Biochemist: The target is Cdc42, a small GTPase from Favolaschia claudopus: MPSNPDKYTKKVVVLGDWGVGKTSMLMTFVTNAWPQYPPVVFDGYSTIMTVQEETYTLALVDTCAGDDYDRLRPLNYPKTDVFLLCFRINSLDSMLHIRDKWVPEIRHFCPNVPFLIVGTQTDLRDQPSVTGKVSITSLEEGKKFAYELGAAKYVECSAFKLEGLVDVFHDAIVVSLESTVIDQPVPFGQRKSRCIVV

The starting minibinder is: SKEKNIDMVDGMIGEVQVLIKLLERLGGKNPEEFKKEVDELEKLEKKNEDALKPGGEPLSKEEIKELMEMIERLQRLVMKEVKKKRQQ

Co-folded model of the target and the binder:
């Protein structure tokens, strides 16, 4: 049995604009996973998840999106194992903000930490639009966008329908493990730095 | 911009809907306990839809603030219910 708690603890930081449903995604995952993945720390989004027959403690960190929080938000980044960058599939602005704000921010503070792009509220693809023009990102458009930005993976979910939520966090753990393995061989005499401490 | 305001509000309305559904799942709360929130949400949703029509106006700053406060209250209730389940 492994006894190194740092190896089996994964810090997942979640970013995205107001209104993309970051907090609702986190709350729905943690509460819907009960009792299989019970909350560990009640004042945050901490849970246990089994991936590839190993049990991991997930520390899920929600963040404040507003520009007023630009100086405070990076204080949450040290020791992050993987980022989730969320957009709402019916909001082109939230998707482009991943390119224009969120990727630049995490690359500045944590250049070697992998990230996934998460398309939220996919239940809206199945609903006809009654009014207005609404841009809907297709699965293929989301995959292409994620690839072009250097994301490790593109994943979709709907908190409303309880679809894809486990996959988001399962894949976050897998991506974090693959990044650690890839980073094990480092140049002689160099310490690996994951995030800049602000 | 009017369109960015409408888009943000649409996302916030969706968030309220998810939070109410989550509270029903967590605590077995009946829909009557959220009737005030549901009624207010329906009014705001209709105003947001009407904002797309000619001459329509987006939700005011005060209406957006009321929606944000509703989200915060529901989030606190979710965390309270999670805390109760942890203690059991």
């Amino acid at each position: 049995m492994p006894s190194n708690p740092d190896k089996y603890t994964k810090k997942v930081v979640v970013l995205g604009d107001w209104g993309v449903g970051k907090t609702s995604m986190l709350m729905t995952f943690v509460t819907n996973a009960w009792p299989q993945y019970p909350p560990v720390v009640f004042d945050g989004y901490s849970t246990i998840m089994t991936v590839q027959e190993e049990t991991y403690t997930l520390a899920l960190v929600d963040t404040c999106a507003g520009d007023d929080y630009d100086r405070l938000r990076p204080l949450n980044y040290p020791k992050t194992d993987v980022f989730l960058l969320c957009f709402r599939i019916n909001s082109l602005d939230s998707m482009l903000h991943i390119r224009d704000k969120w990727v630049p921010e995490i690359r500045h503070f944590c250049p070697n930490v992998p990230f996934l792009i998460v398309g939220t509220q996919t239940d809206l693809r199945d609903q006809p639009s009654v009014t207005g023009k609404v841009s809907i990102t297709s699965l293929e458009e989301g995959k292409k966008f994620a690839y072009e930005l250097g994301a490790a993976k593109y994943v979709e979910c709907s908190a409303f329908k309880l679809e894809g939520l486990v996959d988001v966090f399962h894949d976050a753990i897998v991506v974090s493990l693959e990044s650690t393995v890839i980073d094990q061989p480092v140049p002689f005499g160099q310490r690996k730095s994951r995030c800049i401490v602000v | 911009s009017k369109e960015k305001n409408i888009d943000m509000v649409d996302g916030m309305i969706g968030e309220v809907q998810v939070l109410i559904k989550l509270l029903e799942r967590l605590g077995g709360k009946n829909p009557e306990e959220f009737k005030k929130e549901v009624d207010e949400l329906e009014k705001l949703e209709k105003k947001n839809e009407d904002a797309l029509k000619p001459g329509g106006e987006p939700l005011s700053k005060e209406e957006i603030k009321e929606l944000m406060e509703m989200i915060e209250r529901l989030q606190r209730l979710v965390m309270k219910e999670v805390k109760k389940k942890r203690q059991q």

Structural biologist: Every structure and binding effect here is a computed prediction, not a laboratory measurement.

Biochemist: What does the binder swap R86→L do?

Structural biologist: The ranking stays about level. The arginine, in helix 3, only grazes the target loop around W34 and P39. Leucine settles against both, as suits a nonpolar side chain, but brings no clear advantage, so the starting sequence remains the working design.

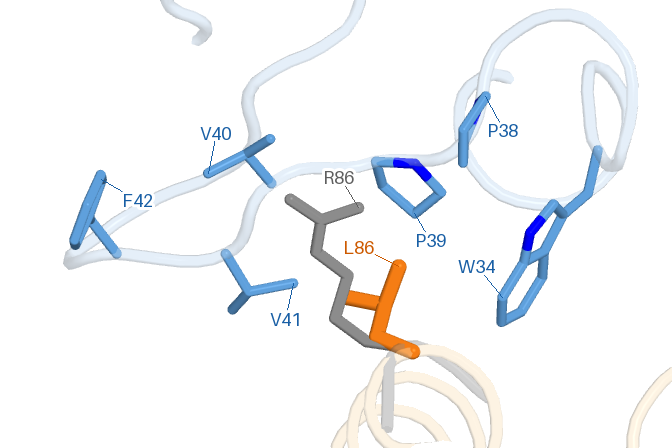
R86→L near target W34, P39 and F42, with the old side chain gray, the new one orange and target residues blue. In every panel, a dashed line is a polar contact in that particular model; the discussion ignores those that don't recur across predictions.

Biochemist: And V18→A/R86→L?

Structural biologist: Again, no predicted change. Binder V18, in helix 1, rests on target S24, A159 and F160, while the smaller alanine only brushes S24. L86 meets target W34 and F42, and binder L19 reaches S24, possibly compensating. Neither swap is kept.

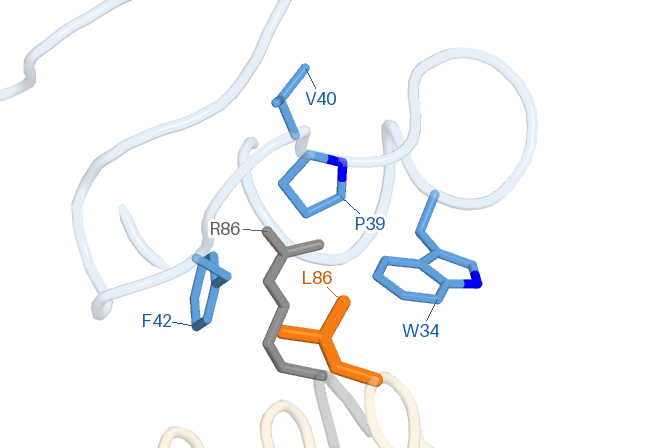
R86→L beside target W34, P39, V40 and F42.

Biochemist: What about G11→Q/L22→N?

Structural biologist: It ranks about the same and is set aside. Glutamine reaches target R88 and Q121, which glycine hardly touches. Asparagine trades leucine's contact with target M27 for a hydrogen bond to T28. Binder D7 loses hydrogen bonds, so the changes may cancel.

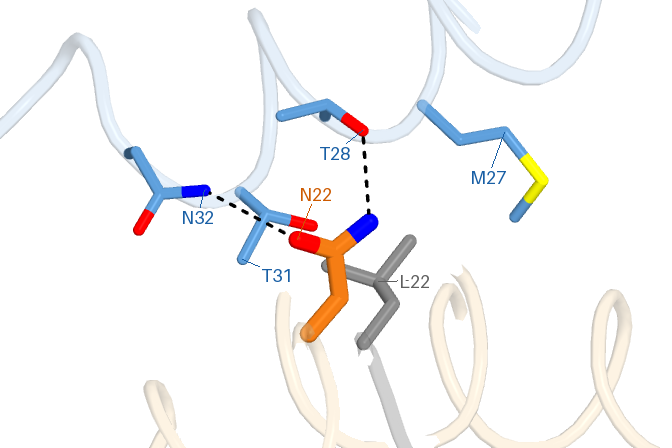
L22→N among target M27, T28, T31 and N32.

Biochemist: How does V38→I/V78→F fare?

Structural biologist: It ranks lower. Binder position 38, in helix 2, has no lasting target contact either way. In helix 3, phenylalanine keeps valine's contact with target M27 and adds T31, but binder L26 and L52 lose their partners. The ring may be too bulky, though its effect isn't isolated.

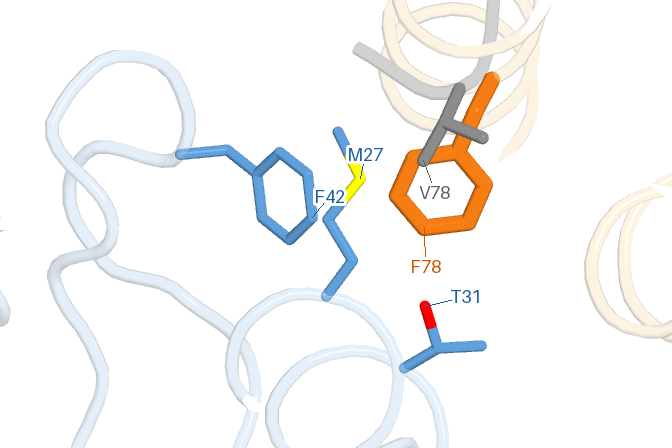
V78→F near target M27, T31 and F42.

Biochemist: And V78→I alone?

Structural biologist: That gives a predicted gain and becomes the working design. Isoleucine lies against target M27 as valine does, and its extra carbon probably improves the nonpolar fit. Binder E15 also gains hydrogen bonds to the backbone of target T23 and S24.

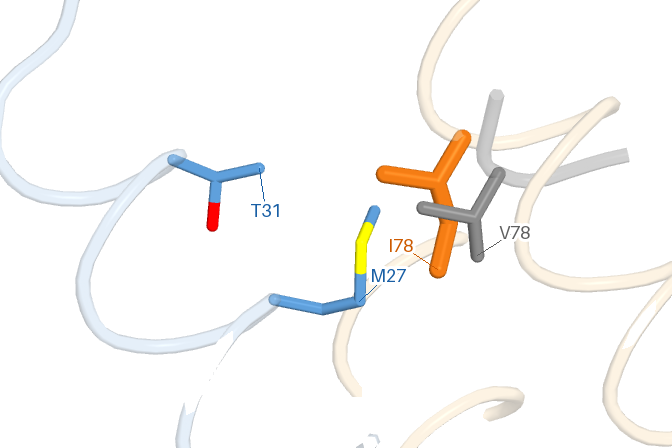
V78→I beside target M27 and T31.

Biochemist: What happens with D7→N/G11→A?

Structural biologist: The result is a predicted loss. Binder D7, in helix 1, forms a salt bridge with target R88 and a hydrogen bond with S91. Neutral asparagine gives these up and turns to target T131, while alanine touches R88. Losing the charge pair is a plausible cause, though both swaps could contribute.

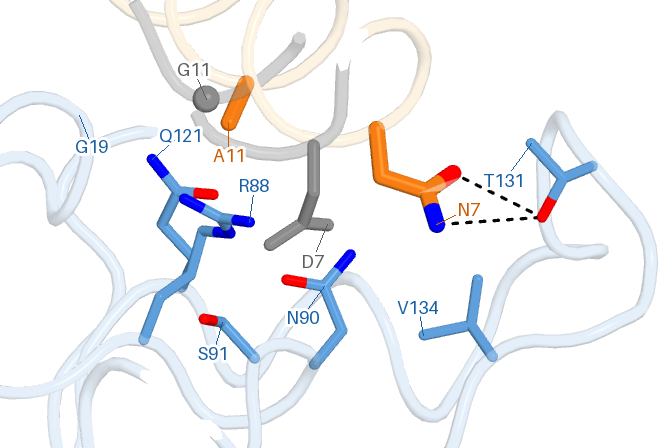
D7→N/G11→A near target R88, S91 and T131.

Biochemist: What comes of V18→D/R86→L?

Structural biologist: The ranking holds steady, and we keep the working design. Aspartate hydrogen-bonds to target S24 but gives up valine's contacts with A159 and F160, perhaps an even trade. L86 only skims target F42.

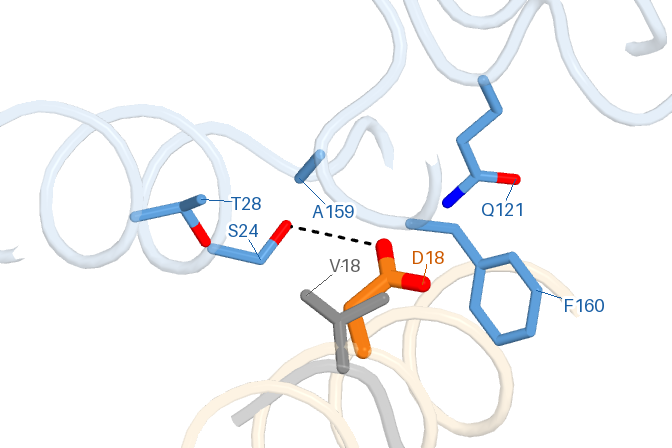
V18→D near target S24, A159 and F160.

Biochemist: How about K85→E/R86→F?

Structural biologist: Neither a gain nor a loss is predicted, so neither swap stays. Binder position 85 leans on target W34 with either charge. Phenylalanine covers target W34, P38 and P39, where arginine only grazes P39. Rings suit such a surface, but the contacts don't explain the flat result.

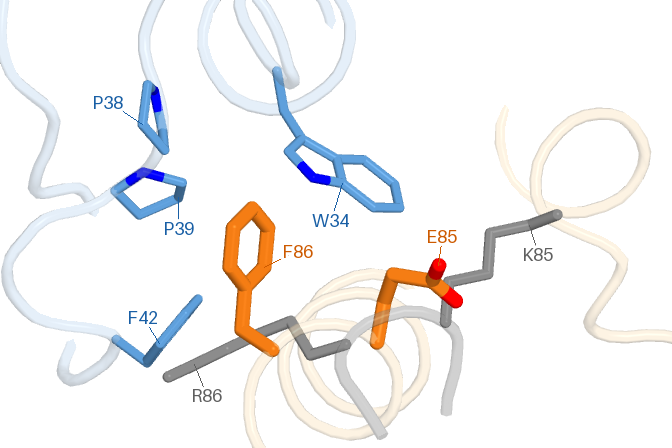
K85→E/R86→F beside target W34, P38, P39 and F42.

Biochemist: And K4→A/M12→R?

Structural biologist: This design ranks lower. Binder position 4 scarcely reaches target D93 either way. Arginine keeps methionine's contacts with target W18 and G19, but nearby binder E15 loses its backbone bonds to T23 and S24. The added positive charge may disturb that arrangement.

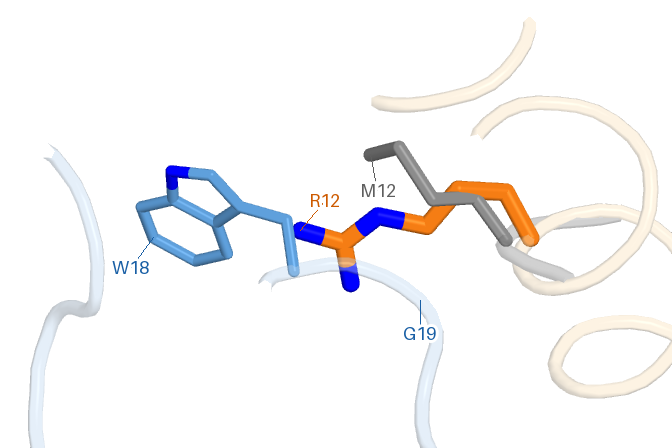
M12→R beside target W18 and G19.

Biochemist: What does K21→F do?

Structural biologist: It leaves the ranking about unchanged and isn't kept. The binder's lysine lies along target F160, but phenylalanine finds no steady partner, and binder V18 loses F160 too. That lysine contact seems dispensable.

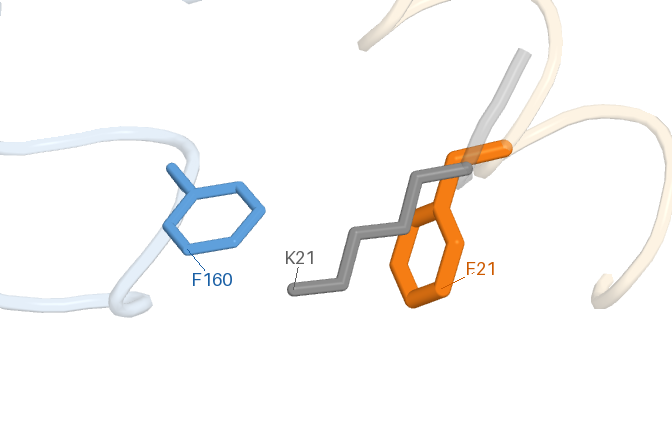
K21→F near target F160.

Biochemist: What about M12→L/E15→K?

Structural biologist: It ranks far lower, and the binder can't be placed reliably. In the working design, M12 touches target W18 and G19, and E15 hydrogen-bonds to the backbone of target G21, T23 and S24. Backbone NH groups where a loop enters a helix suit a negative charge, so lysine is the likelier culprit.

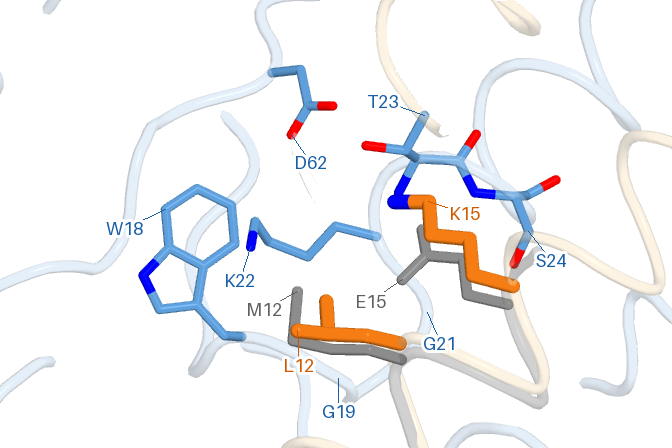
M12→L/E15→K laid onto the earlier design's pose, near target W18, G19 and G21 through S24.

Biochemist: How does M12→I/V18→H do?

Structural biologist: It ranks higher and takes over as the working design. Isoleucine keeps methionine's contact with target W18 but not G19. Histidine hydrogen-bonds to target S24 while retaining valine's contacts with A159 and F160, a combination aspartate misses. That may explain the gain, although the credit can't be divided between the swaps.

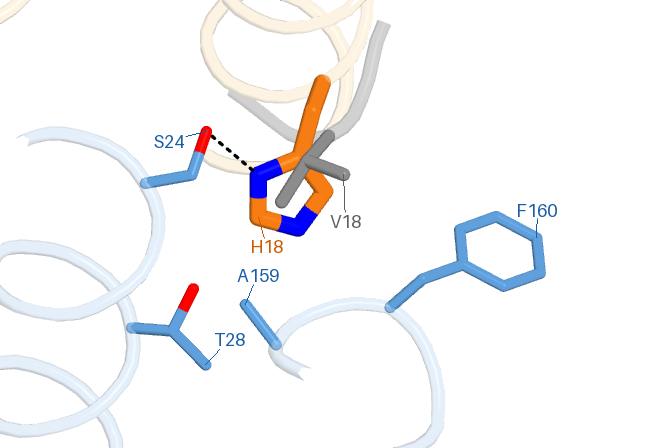
V18→H among target S24, T28, A159 and F160.

Biochemist: And I12→Y/I64→L?

Structural biologist: A large loss is predicted. Both binder isoleucines touch target W18. Tyrosine keeps that contact and adds G19, but L64, in helix 3, drops away, and binder M79 loses target V30 and Y45. The larger ring may displace the helices, or the leucine may fit poorly.

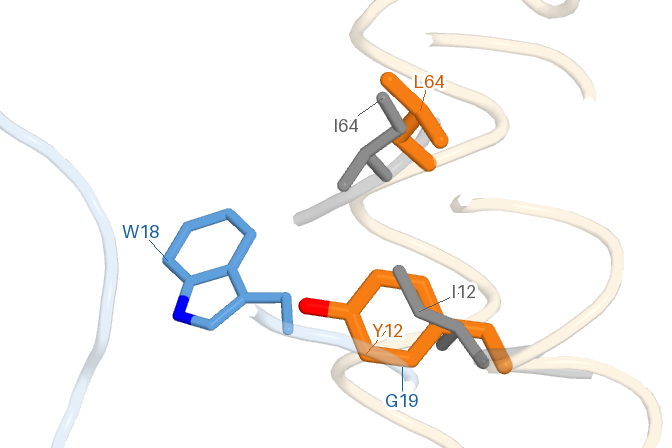
I12→Y/I64→L beside target W18 and G19.

Biochemist: What happens with M68→K/K83→H?

Structural biologist: We get a predicted gain and a new working design. Lysine lies against target W18 as methionine does, and its carbon chain and positive tip can both suit an aromatic ring. Position 83 goes from grazing target V41 to no steady contact. Binder E15 adds contact with target T23, but the contacts don't clearly explain the gain.

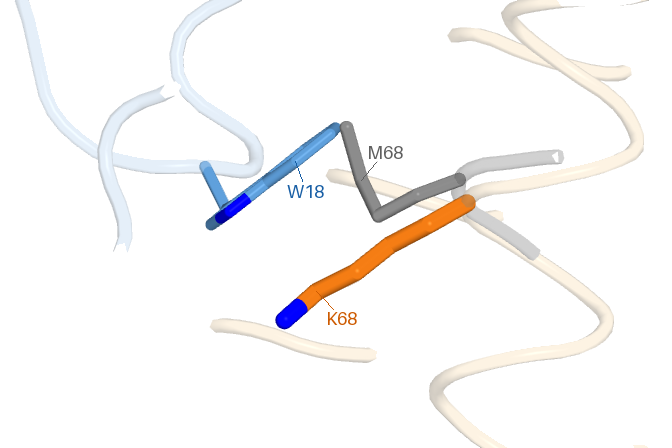
M68→K beside target W18.

Biochemist: What about E15→K/E49→D?

Structural biologist: It ranks far lower, with no trustworthy placement. Binder E49 only brushes target V130 beforehand, whereas E15 hydrogen-bonds to the backbone of target K22, T23 and S24. Both designs containing K15 lose their placement, which strongly suggests this site disfavors a positive charge.

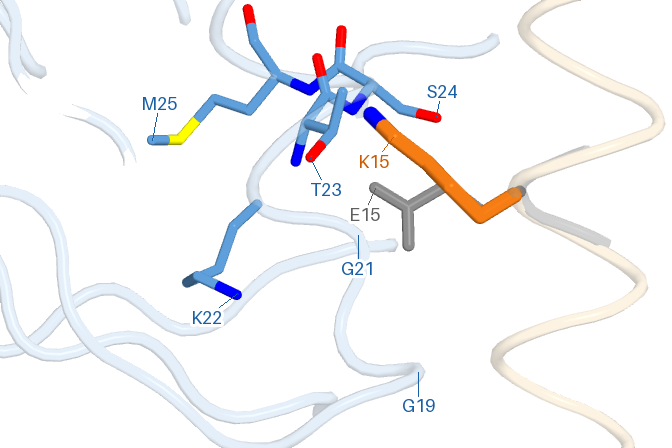
E15→K laid onto the earlier design's pose, near target G21, K22, T23 and S24.

Biochemist: And D7→Y/K21→P?

Structural biologist: That is a predicted loss. Tyrosine reaches target V134 and makes a hydrogen bond to R88 involving the backbone, but forfeits aspartate's salt bridge and its bond to S91. Binder position 21 has no steady contact either way, yet proline could distort helix 1. Either swap might be responsible.

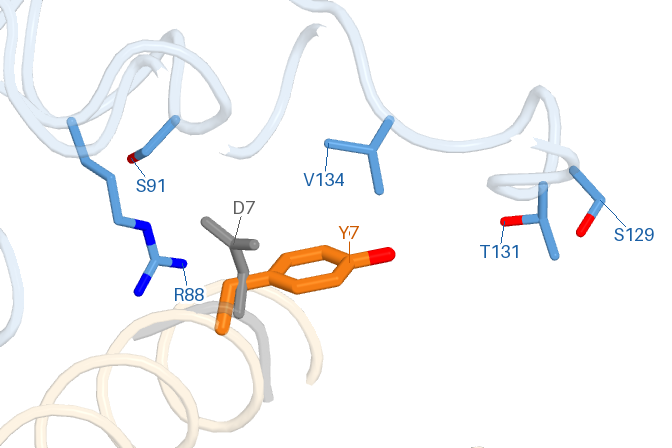
D7→Y near target R88, S91 and V134.

Biochemist: How does E45→K/R86→V fare?

Structural biologist: It ranks higher, and both swaps join the working design. Binder position 45, in helix 2, stays clear of the target. Valine rests on target W34, where arginine only skims V41, and binder V82 and H83 now reach target P39 and V41. A compact side chain may let helix 3 sit closer. Still, leucine and phenylalanine also reach W34 without a gain, so K45 may contribute.

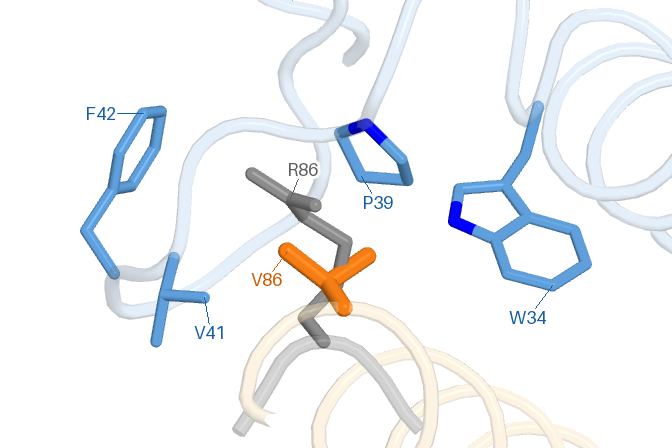
R86→V near target W34, P39, V41 and F42.

Biochemist: What does H18→I/Q75→E do?

Structural biologist: It ranks lower. Isoleucine still touches target S24 but loses histidine's hydrogen bond and its contacts with A159 and F160. Glutamate keeps glutamine's contacts with target T23, M27 and Y45, yet puts a negative charge near target D62. Repulsion and lost contacts could both matter.

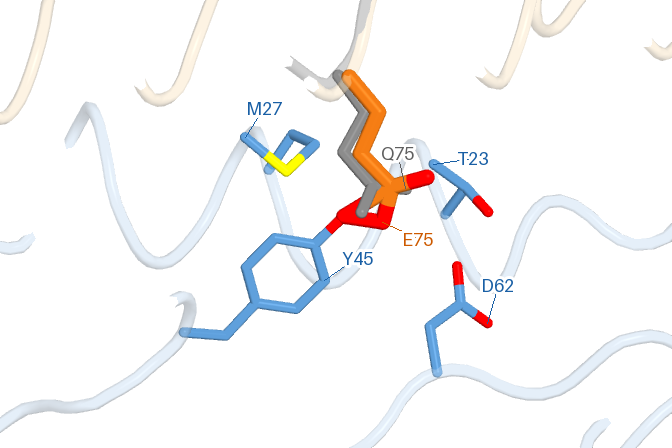
Q75→E among target T23, M27, Y45 and D62.

Biochemist: Which design is best overall?

Structural biologist: The one carrying M12→I/V18→H/E45→K/M68→K/V78→I/K83→H/R86→V. It ranks far higher than the start, and its interface is confidently predicted.

Its sequence is: SKEKNIDMVDGIIGEVQHLIKLLERLGGKNPEEFKKEVDELEKLKKKNEDALKPGGEPLSKEEIKELKEMIERLQRLIMKEVHKKVQQ

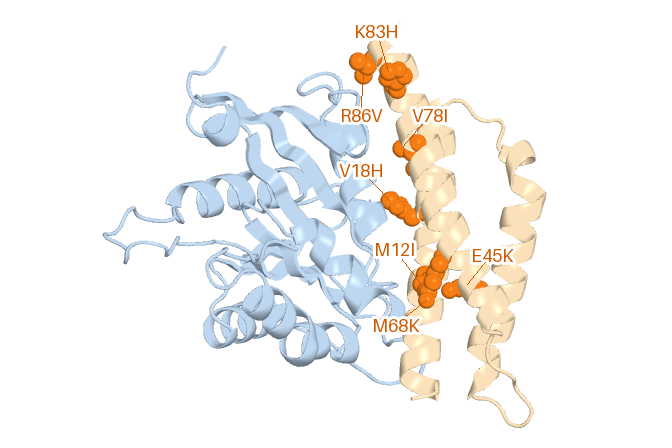
The final complex, with the target pale blue, the binder pale orange and side chains that differ from the start as orange spheres.

Biochemist: So what does this target want from a binder?

Structural biologist: The predictions favor acidic side chains on helix 1: E15 against the backbone of target K22 through S24, and D7 paired with target R88. Binder position 18 tolerates several residues, but the best design has histidine, which bonds to target S24 while touching A159 and F160.

They also favor nonpolar cover for target M27, from binder L19, L22, I78 and M79, with isoleucine preferred over valine at 78. Binder M8, I12, K68 and I71 surround target W18, neutral Q75 bonds to target Y45, and compact V86 meets target W34.

Above all, they argue against lysine at binder position 15. More tentatively, since these swaps come in pairs, avoid losing the charge at 7, arginine or tyrosine at 12, phenylalanine at 78, proline within helix 1 and an acid facing target D62.